# Fitting a nanobody to a ParE-like toxin

A tryptophan on a helix, near a second tryptophan and several lysines, marked this site on a bacterial ParE-like toxin domain-containing protein. Every structure and change in binding described here was computed, and none was checked by measurement.

Target: MAIISLPTKRFWKCYWNLPGKIRTLADNSYKLWKEDPFHPSLKFEEIRPDIWRIKIGYRYRAIAKRYDNSVVWMWIGSHEDYNKLLGRV

Starting nanobody: DVQLQESGGGSVQAGGSLTLSCTASGLISDKRSYGWYRQAPGKERELIATIYSPVFTEYKDSVQGRFIITRDNTGDNTKSTVTLQMNRLKPEDTAVYYCNTYDYETDKQTWGQGTRVTVSS

This is the structural model for those sequences.
């Protein structure tokens, strides 16, 4: 069963605001996610009901809303901004 | 000002291949996606392929596995070439094909004028 990836316009705006080296890491993480979404290095984990996260390198994260056969990528950014979005700071 | 020029359209027999090119000029930034749309006679324009990043492409189901979108953005931030390789063409692929680009900094879309593809049975 293939999980369909549906990035939002907001996700792409965030992606293009990343430093170039981080965009390369995001690209590599996405390639791995497509082959094995639960690869241990991705930490693709539910953090709130239907809200999932992956790690992109040590300092970056992406957030998706998960449905039965798809994920909607909503945001990508620094670990610090991720914590702010989740109310942890 | 961004300008898009499509080329590579023409007539081909079913089962054949064509390569469409879209040359974008006047680019201010490379922070953009590109798409190919097509419009068959009497039908609404439909999105068939998008390239969002070097590694992220999407295709309409009817062209998945037959069409390949690629993007060459090397060296010159003012120009880009986007290609649509069309294989195993069918009569239902007959349409005018349009290139489109979306700029994530300005939220502006730009369209080309289209190139006609005819696939005869």
């Amino acid at each position: 069963m293939a999980i369909i990836s549906l990035p939002t316009k907001r996700f792409w705006k965030c992606y293009w605001n990343l430093p170039g080296k981080i965009r390369t890491l995001a690209d590599n993480s996405y390639k791995l996610w497509k082959e094995d979404p639960f690869h241990p290095s991705l930490k693709f984990e539910e953090i709130r009901p239907d809200i999932w996260r992956i790690k992109i390198g040590y300092r970056y994260r992406a957030i998706a809303k998960r449905y039965d056969n798809s994920v909607v990528w909503m945001w990508i950014g620094s670990h610090e901004d991720y914590n702010k979005l989740l109310g942890r700071v | 000002d961004v300008q898009l020029q499509e080329s590579g359209g023409g007539s081909v027999q079913a089962g054949g291949s064509l390569t469409l090119s879209c040359t974008a000029s006047g680019l201010i930034s490379d922070k953009r996606s590109y798409g190919w749309y097509r419009q068959a006679p009497g039908k609404e324009r439909e999105l068939i392929a998008t390239i969002y990043s070097p590694v992220f492409t999407e295709y309409k189901d009817s062209v998945q596995g037959r069409f390949i979108i690629t993007r060459d953005n090397t060296g010159d931030n003012t120009k880009s070439t986007v290609t649509l390789q069309m294989n195993r063409l069918k009569p239902e692929d007959t349409a005018v094909y349009y290139c489109n680009t979306y700029d994530y900094e300005t939220d502006k879309q730009t369209w080309g004028q289209g190139t006609r593809v005819t696939v005869s049975s």

Numbering is sequential along each chain, not by an antibody scheme. Residues are the binder's unless marked as the target's. Each variant was built from and compared with the incumbent, the best design so far.

## K to V at position 31, Y to I at position 102

K31 in CDR1 lay against target W16, and Y102 in CDR3 packed against and hydrogen-bonded to target K9. Predicted affinity fell sharply. No reliable pose emerged; lost reach or the missing hydroxyl may have mattered.

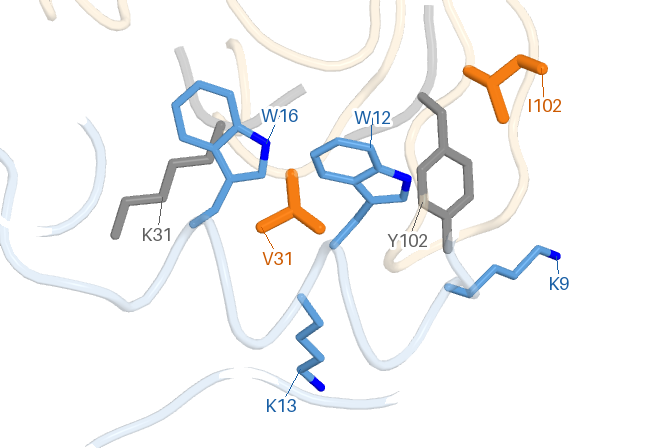
Mutations at 31 and 102 beside target K9, W12, K13 and W16, with old side chains gray, new ones orange and target residues blue. The close-ups each come from a single predicted structure, whose polar contacts are dashed; the text follows the consensus of the predictions, so the two can differ.

## P to D at position 54, Y to R at position 102

P54 in CDR2 grazed target Y15 and D27, while Y102 held target K9. This variant was predicted to bind far more loosely. Its placement was uncertain, and both mutations risked repulsion: aspartate near aspartate, arginine near lysine.

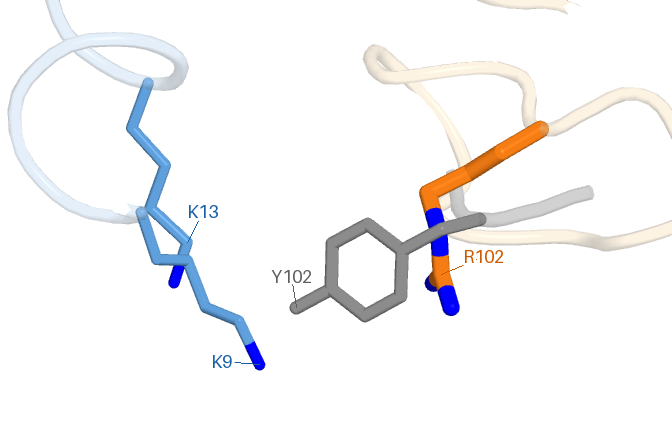
Y to R at position 102, near target K9 and K13.

## R to Y at position 32, F to I at position 56, D to H at position 107

R32 brushed target W16, F56 packed against target S5, P7, W12 and Y30, and D107 formed a salt bridge with target K13. These mutations greatly impaired modelled binding. No dependable complex formed, possibly because a well-packed ring and a charge pair went together.

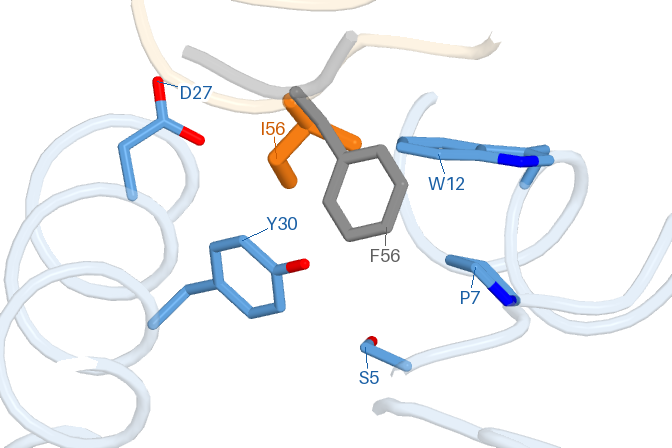
F to I at position 56, among target S5, P7, W12, D27 and Y30.

## K to M at position 31, Y to W at position 52, F to T at position 56

K31 rested on target W16, while Y52 and F56 both met target W12. The combination strongly disfavored predicted binding. The pose was unresolved, but small, polar threonine seemed a poor substitute for phenylalanine's broad face.

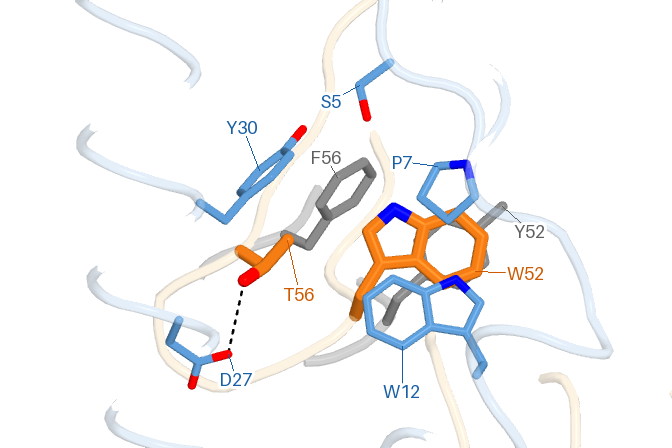
Mutations at 52 and 56, with target S5, P7, W12, D27 and Y30.

## K to V at position 31, F to T at position 56, E to M at position 58

Beyond the packing of K31 and F56, E58 lightly touched target strand residues S5, L6 and P7. Computed engagement waned steeply. With no trustworthy pose, losing F56 was again a suspect, though never tested alone.

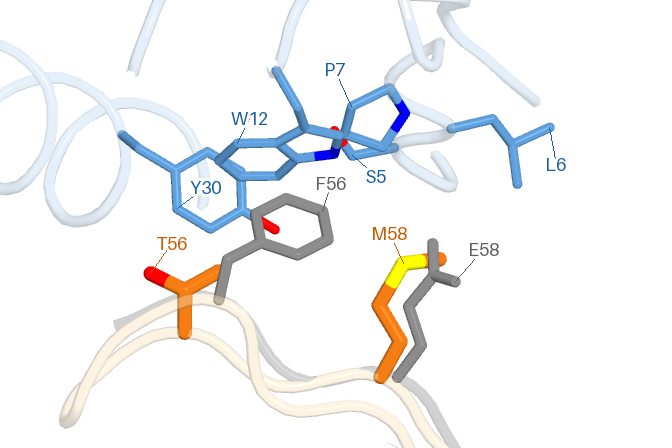
Mutations at 56 and 58, overlaid on the earlier pose beside target S5, L6, P7, W12 and Y30.

## R to Q at position 32, Y to I at position 102

R32 only skimmed target W16, whereas Y102 engaged target K9. Predicted affinity was badly compromised, and no credible pose remained. Three different partner mutations had now accompanied the loss of Y102, suggesting that the tyrosine mattered.

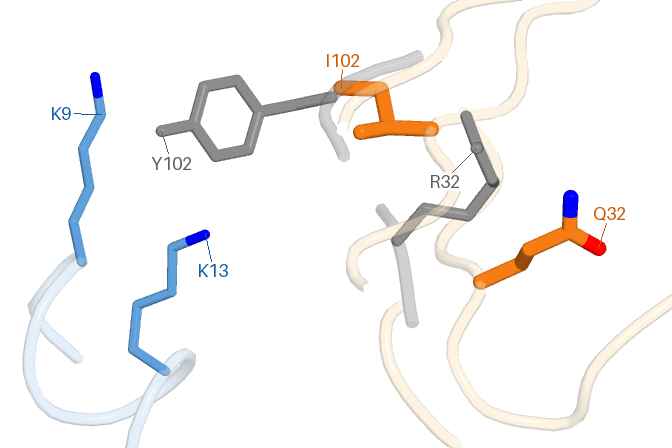
Mutations at 32 and 102, with target K9 and K13.

## Y to V at position 52, D to N at position 107

Y52 leaned on target W12, and D107 paired with target K13. The variant was expected to bind more loosely. V52 reached target W12 and W16, but neutral N107 hardly met target K13. S53 and T57 gained hydrogen bonds to target D27 and K34, respectively, while S53 lost its packing and F56 exchanged target S5 for F11. Those gains apparently could not offset the lost salt bridge and packing.

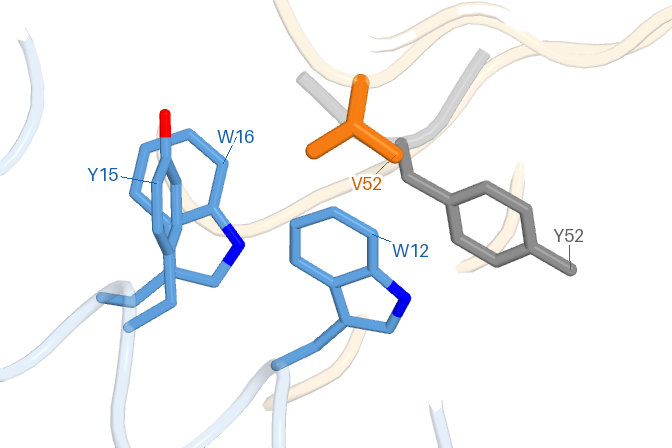
Y to V at position 52, beside target W12, Y15 and W16.

## K to R at position 31, E to I at position 58

K31 packed against target W16, and E58 grazed the target strand. The pair improved predicted binding and became the incumbent. R31 kept the packing and hydrogen-bonded to the backbone of target W16, despite the nearby like charge of target R23. I58 settled against target L6 and P7, nonpolar neighbors better suited to it than to glutamate. Y52 gained target P7 and F56 gained target W73, while S53 lost target Y15. Either mutation could have supplied the benefit.

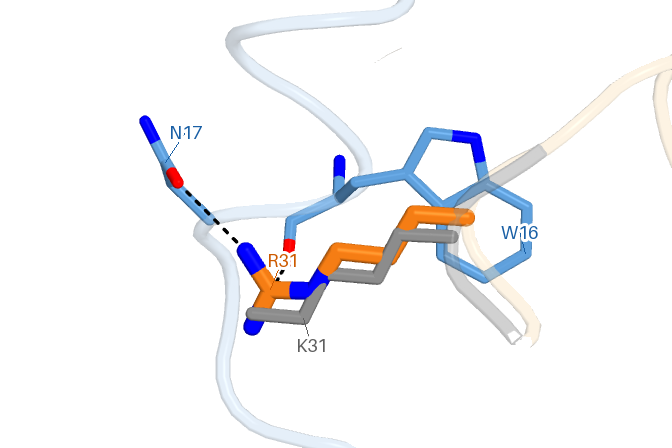
K to R at position 31, beside target W16 and N17.

## Y to R at position 52, Y to Q at position 104

Y52 covered target P7 and W12, while Y104 spanned target K9, W12, K13 and W16. These mutations strongly disfavored modelled binding. No firm pose resulted, plausibly because target W12 lost two aromatic partners.

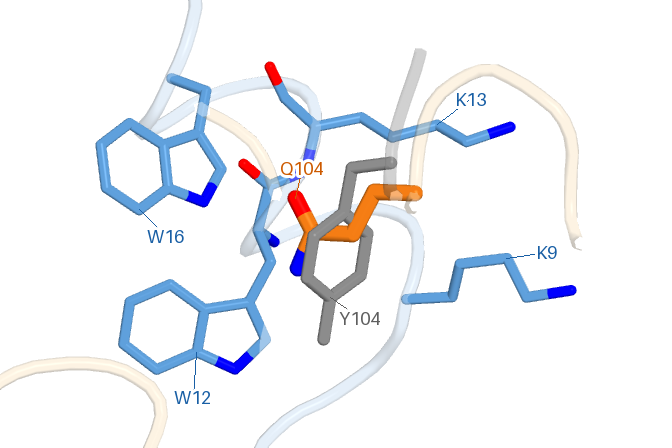
Y to Q at position 104, overlaid on the earlier pose with target K9, W12, K13 and W16.

## Y to R at position 102, Y to Q at position 104

Both CDR3 tyrosines packed against target K9, with Y104 also reaching the tryptophans. Predicted engagement dropped drastically, leaving no convincing pose. Aromatic rings can cradle a lysine's long side chain, whereas arginine may have repelled it.

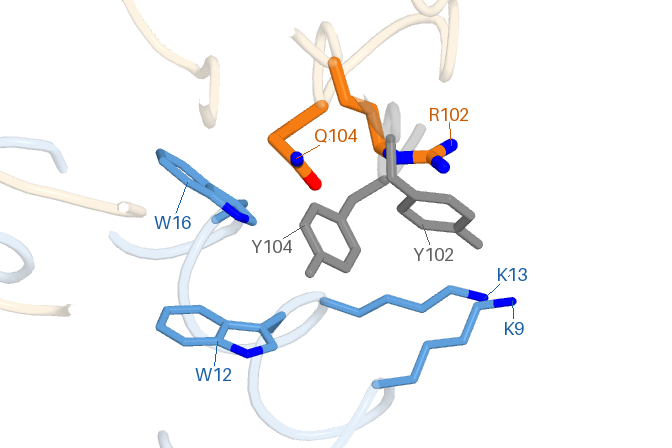
Mutations at 102 and 104, near target K9, W12, K13 and W16.

## D to G at position 30, Y to G at position 52

D30 brushed target W16, and Y52 lay on target P7 and W12. Computed affinity was much lower. The pose was unreliable; glycine at 52 may have left a gap or loosened CDR2.

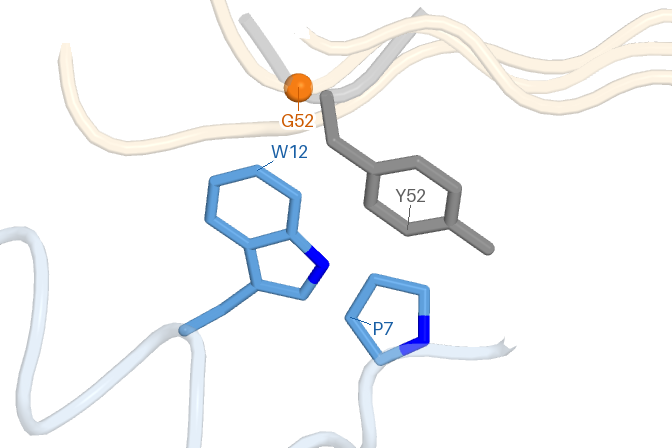
Y to G at position 52, beside target P7 and W12.

## Y to F at position 34, S to I at position 53

Y34 had no stable target contact, and S53 packed only against target W12. Predicted to bind more tightly, this variant became the incumbent, retaining R31 and I58. I53 contacted target W12, Y15 and W16, and V55 gained a backbone hydrogen bond to target K34. A larger hydrophobic side chain probably filled the aromatic patch better, although F34, still without steady contact, could have helped indirectly.

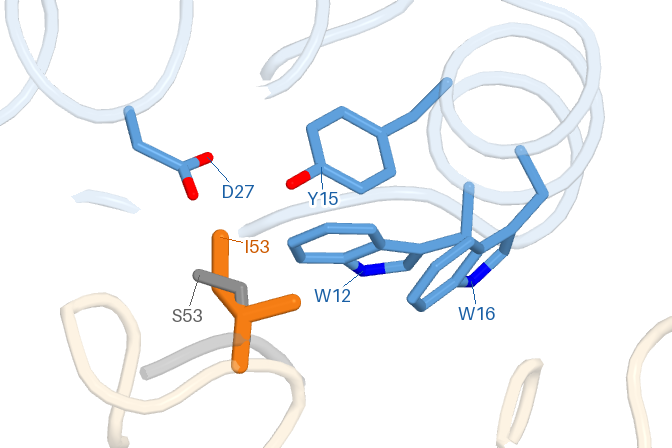
S to I at position 53, among target W12, Y15, W16 and D27.

## Y to H at position 52, F to K at position 56, Y to R at position 104

All three original rings touched target W12, and F56 also met target S5, P7, Y30 and W73. Replacing them severely impaired predicted binding. No pose was secure; positive charges probably suited this lysine-flanked hydrophobic surface poorly.

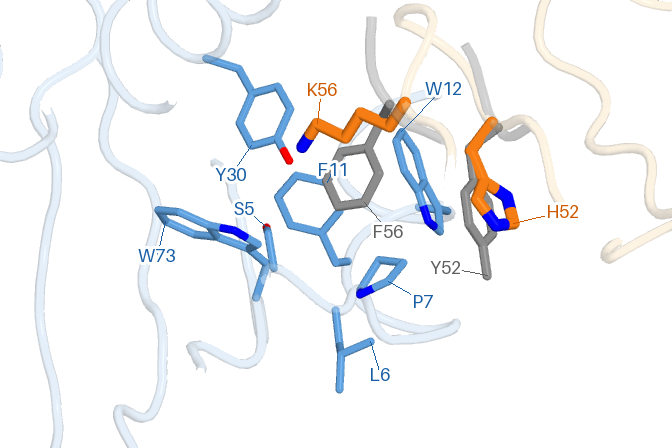
Mutations at 52 and 56, overlaid on the earlier pose with target S5, L6, P7, F11, W12, Y30 and W73.

## R to W at position 31, I to H at position 53, Y to L at position 104

R31, I53 and Y104 all converged on target W16. The new set heavily disfavored computed binding. Without a dependable pose the cause stayed unclear, though the arginine's hydrogen bond and the shape of the packing were both at stake.

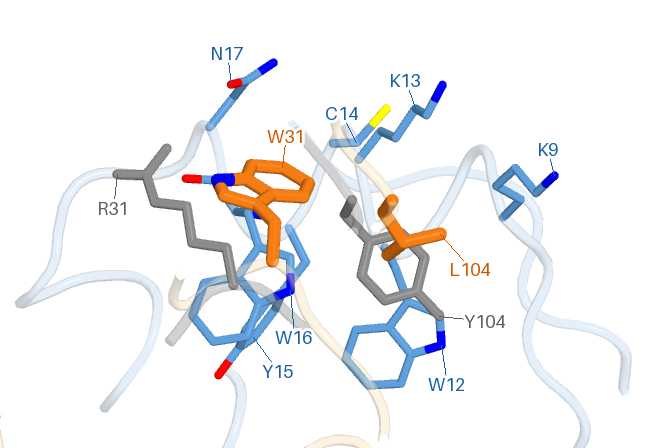
Mutations at 31 and 104, overlaid on the earlier pose with target K9, W12, K13, Y15 and W16.

## D to G at position 30, R to N at position 32, T to I at position 57

D30 and R32 skimmed target W16, while T57 made no lasting contact. Predicted engagement intensified, and all three mutations joined the incumbent. None of the new residues steadily touched the target, so contacts did not explain the gain. Tolerance of G30 here pointed to G52 as the likelier problem earlier.

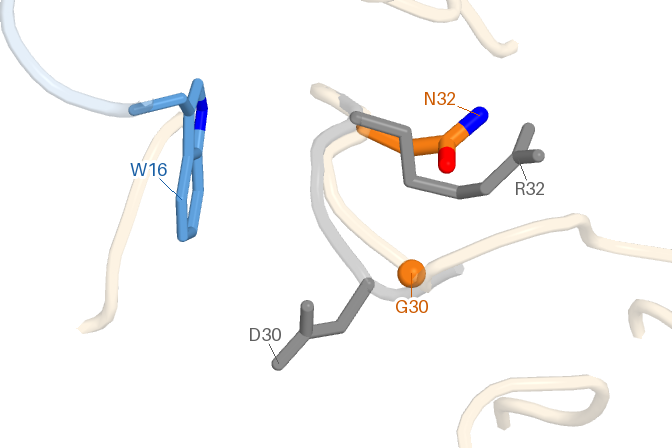
Mutations at 30 and 32, near target W16.

## I to Y at position 58, Y to P at position 104

I58 packed against target L6 and P7, and Y104 against target K9, W12 and W16. Predicted affinity suffered greatly, with no reliable pose. Proline removed an aromatic face and may have distorted CDR3, while tyrosine may have crowded the strand.

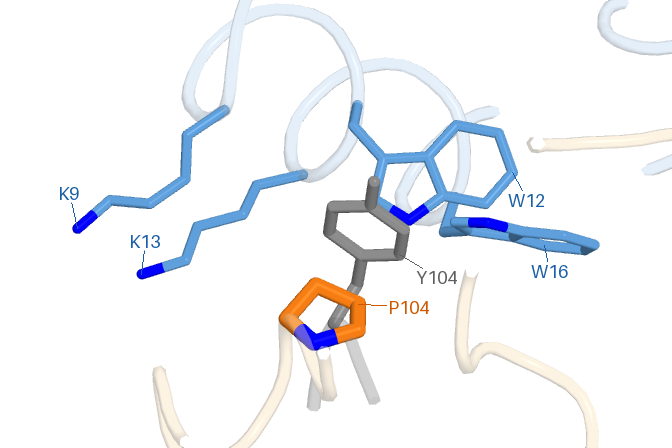
Y to P at position 104, beside target K9, W12, K13 and W16.

## What the target wanted

The best design carried G30, R31, N32, F34, I53, I57 and I58. It had a confidently modelled interface and was predicted to bind far better than the start.

Final nanobody: DVQLQESGGGSVQAGGSLTLSCTASGLISGRNSFGWYRQAPGKERELIATIYIPVFIIYKDSVQGRFIITRDNTGDNTKSTVTLQMNRLKPEDTAVYYCNTYDYETDKQTWGQGTRVTVSS

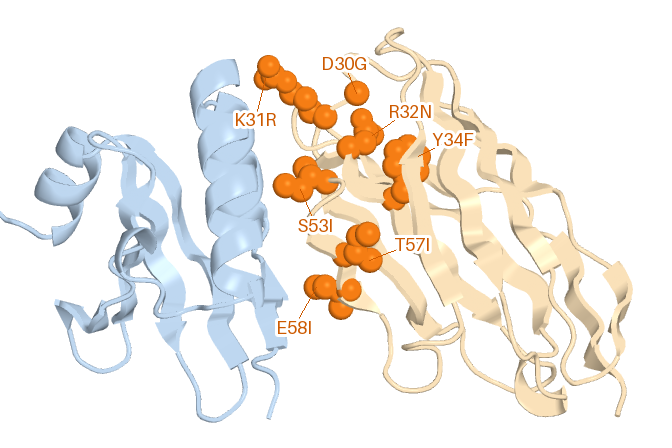
The final complex, with the target pale blue, the binder pale orange and side chains differing from the start as orange spheres.

The predictions favored surrounding target W12 with aromatic Y52, F56 and Y104 and hydrophobic I53. They also favored isoleucine at 58 against the target strand, and arginine at 31 reaching the backbone of target W16. Tyrosine at 102 suited target K9, and aspartate at 107 complemented target K13. V55, never varied, met target D27, K31 and K34.

They argued against replacing the rings at 52, 56, 102 and 104, adding positive charge near the target's lysines, or giving up the salt bridge. Because mutations always came in groups, these remained inferences about individual positions.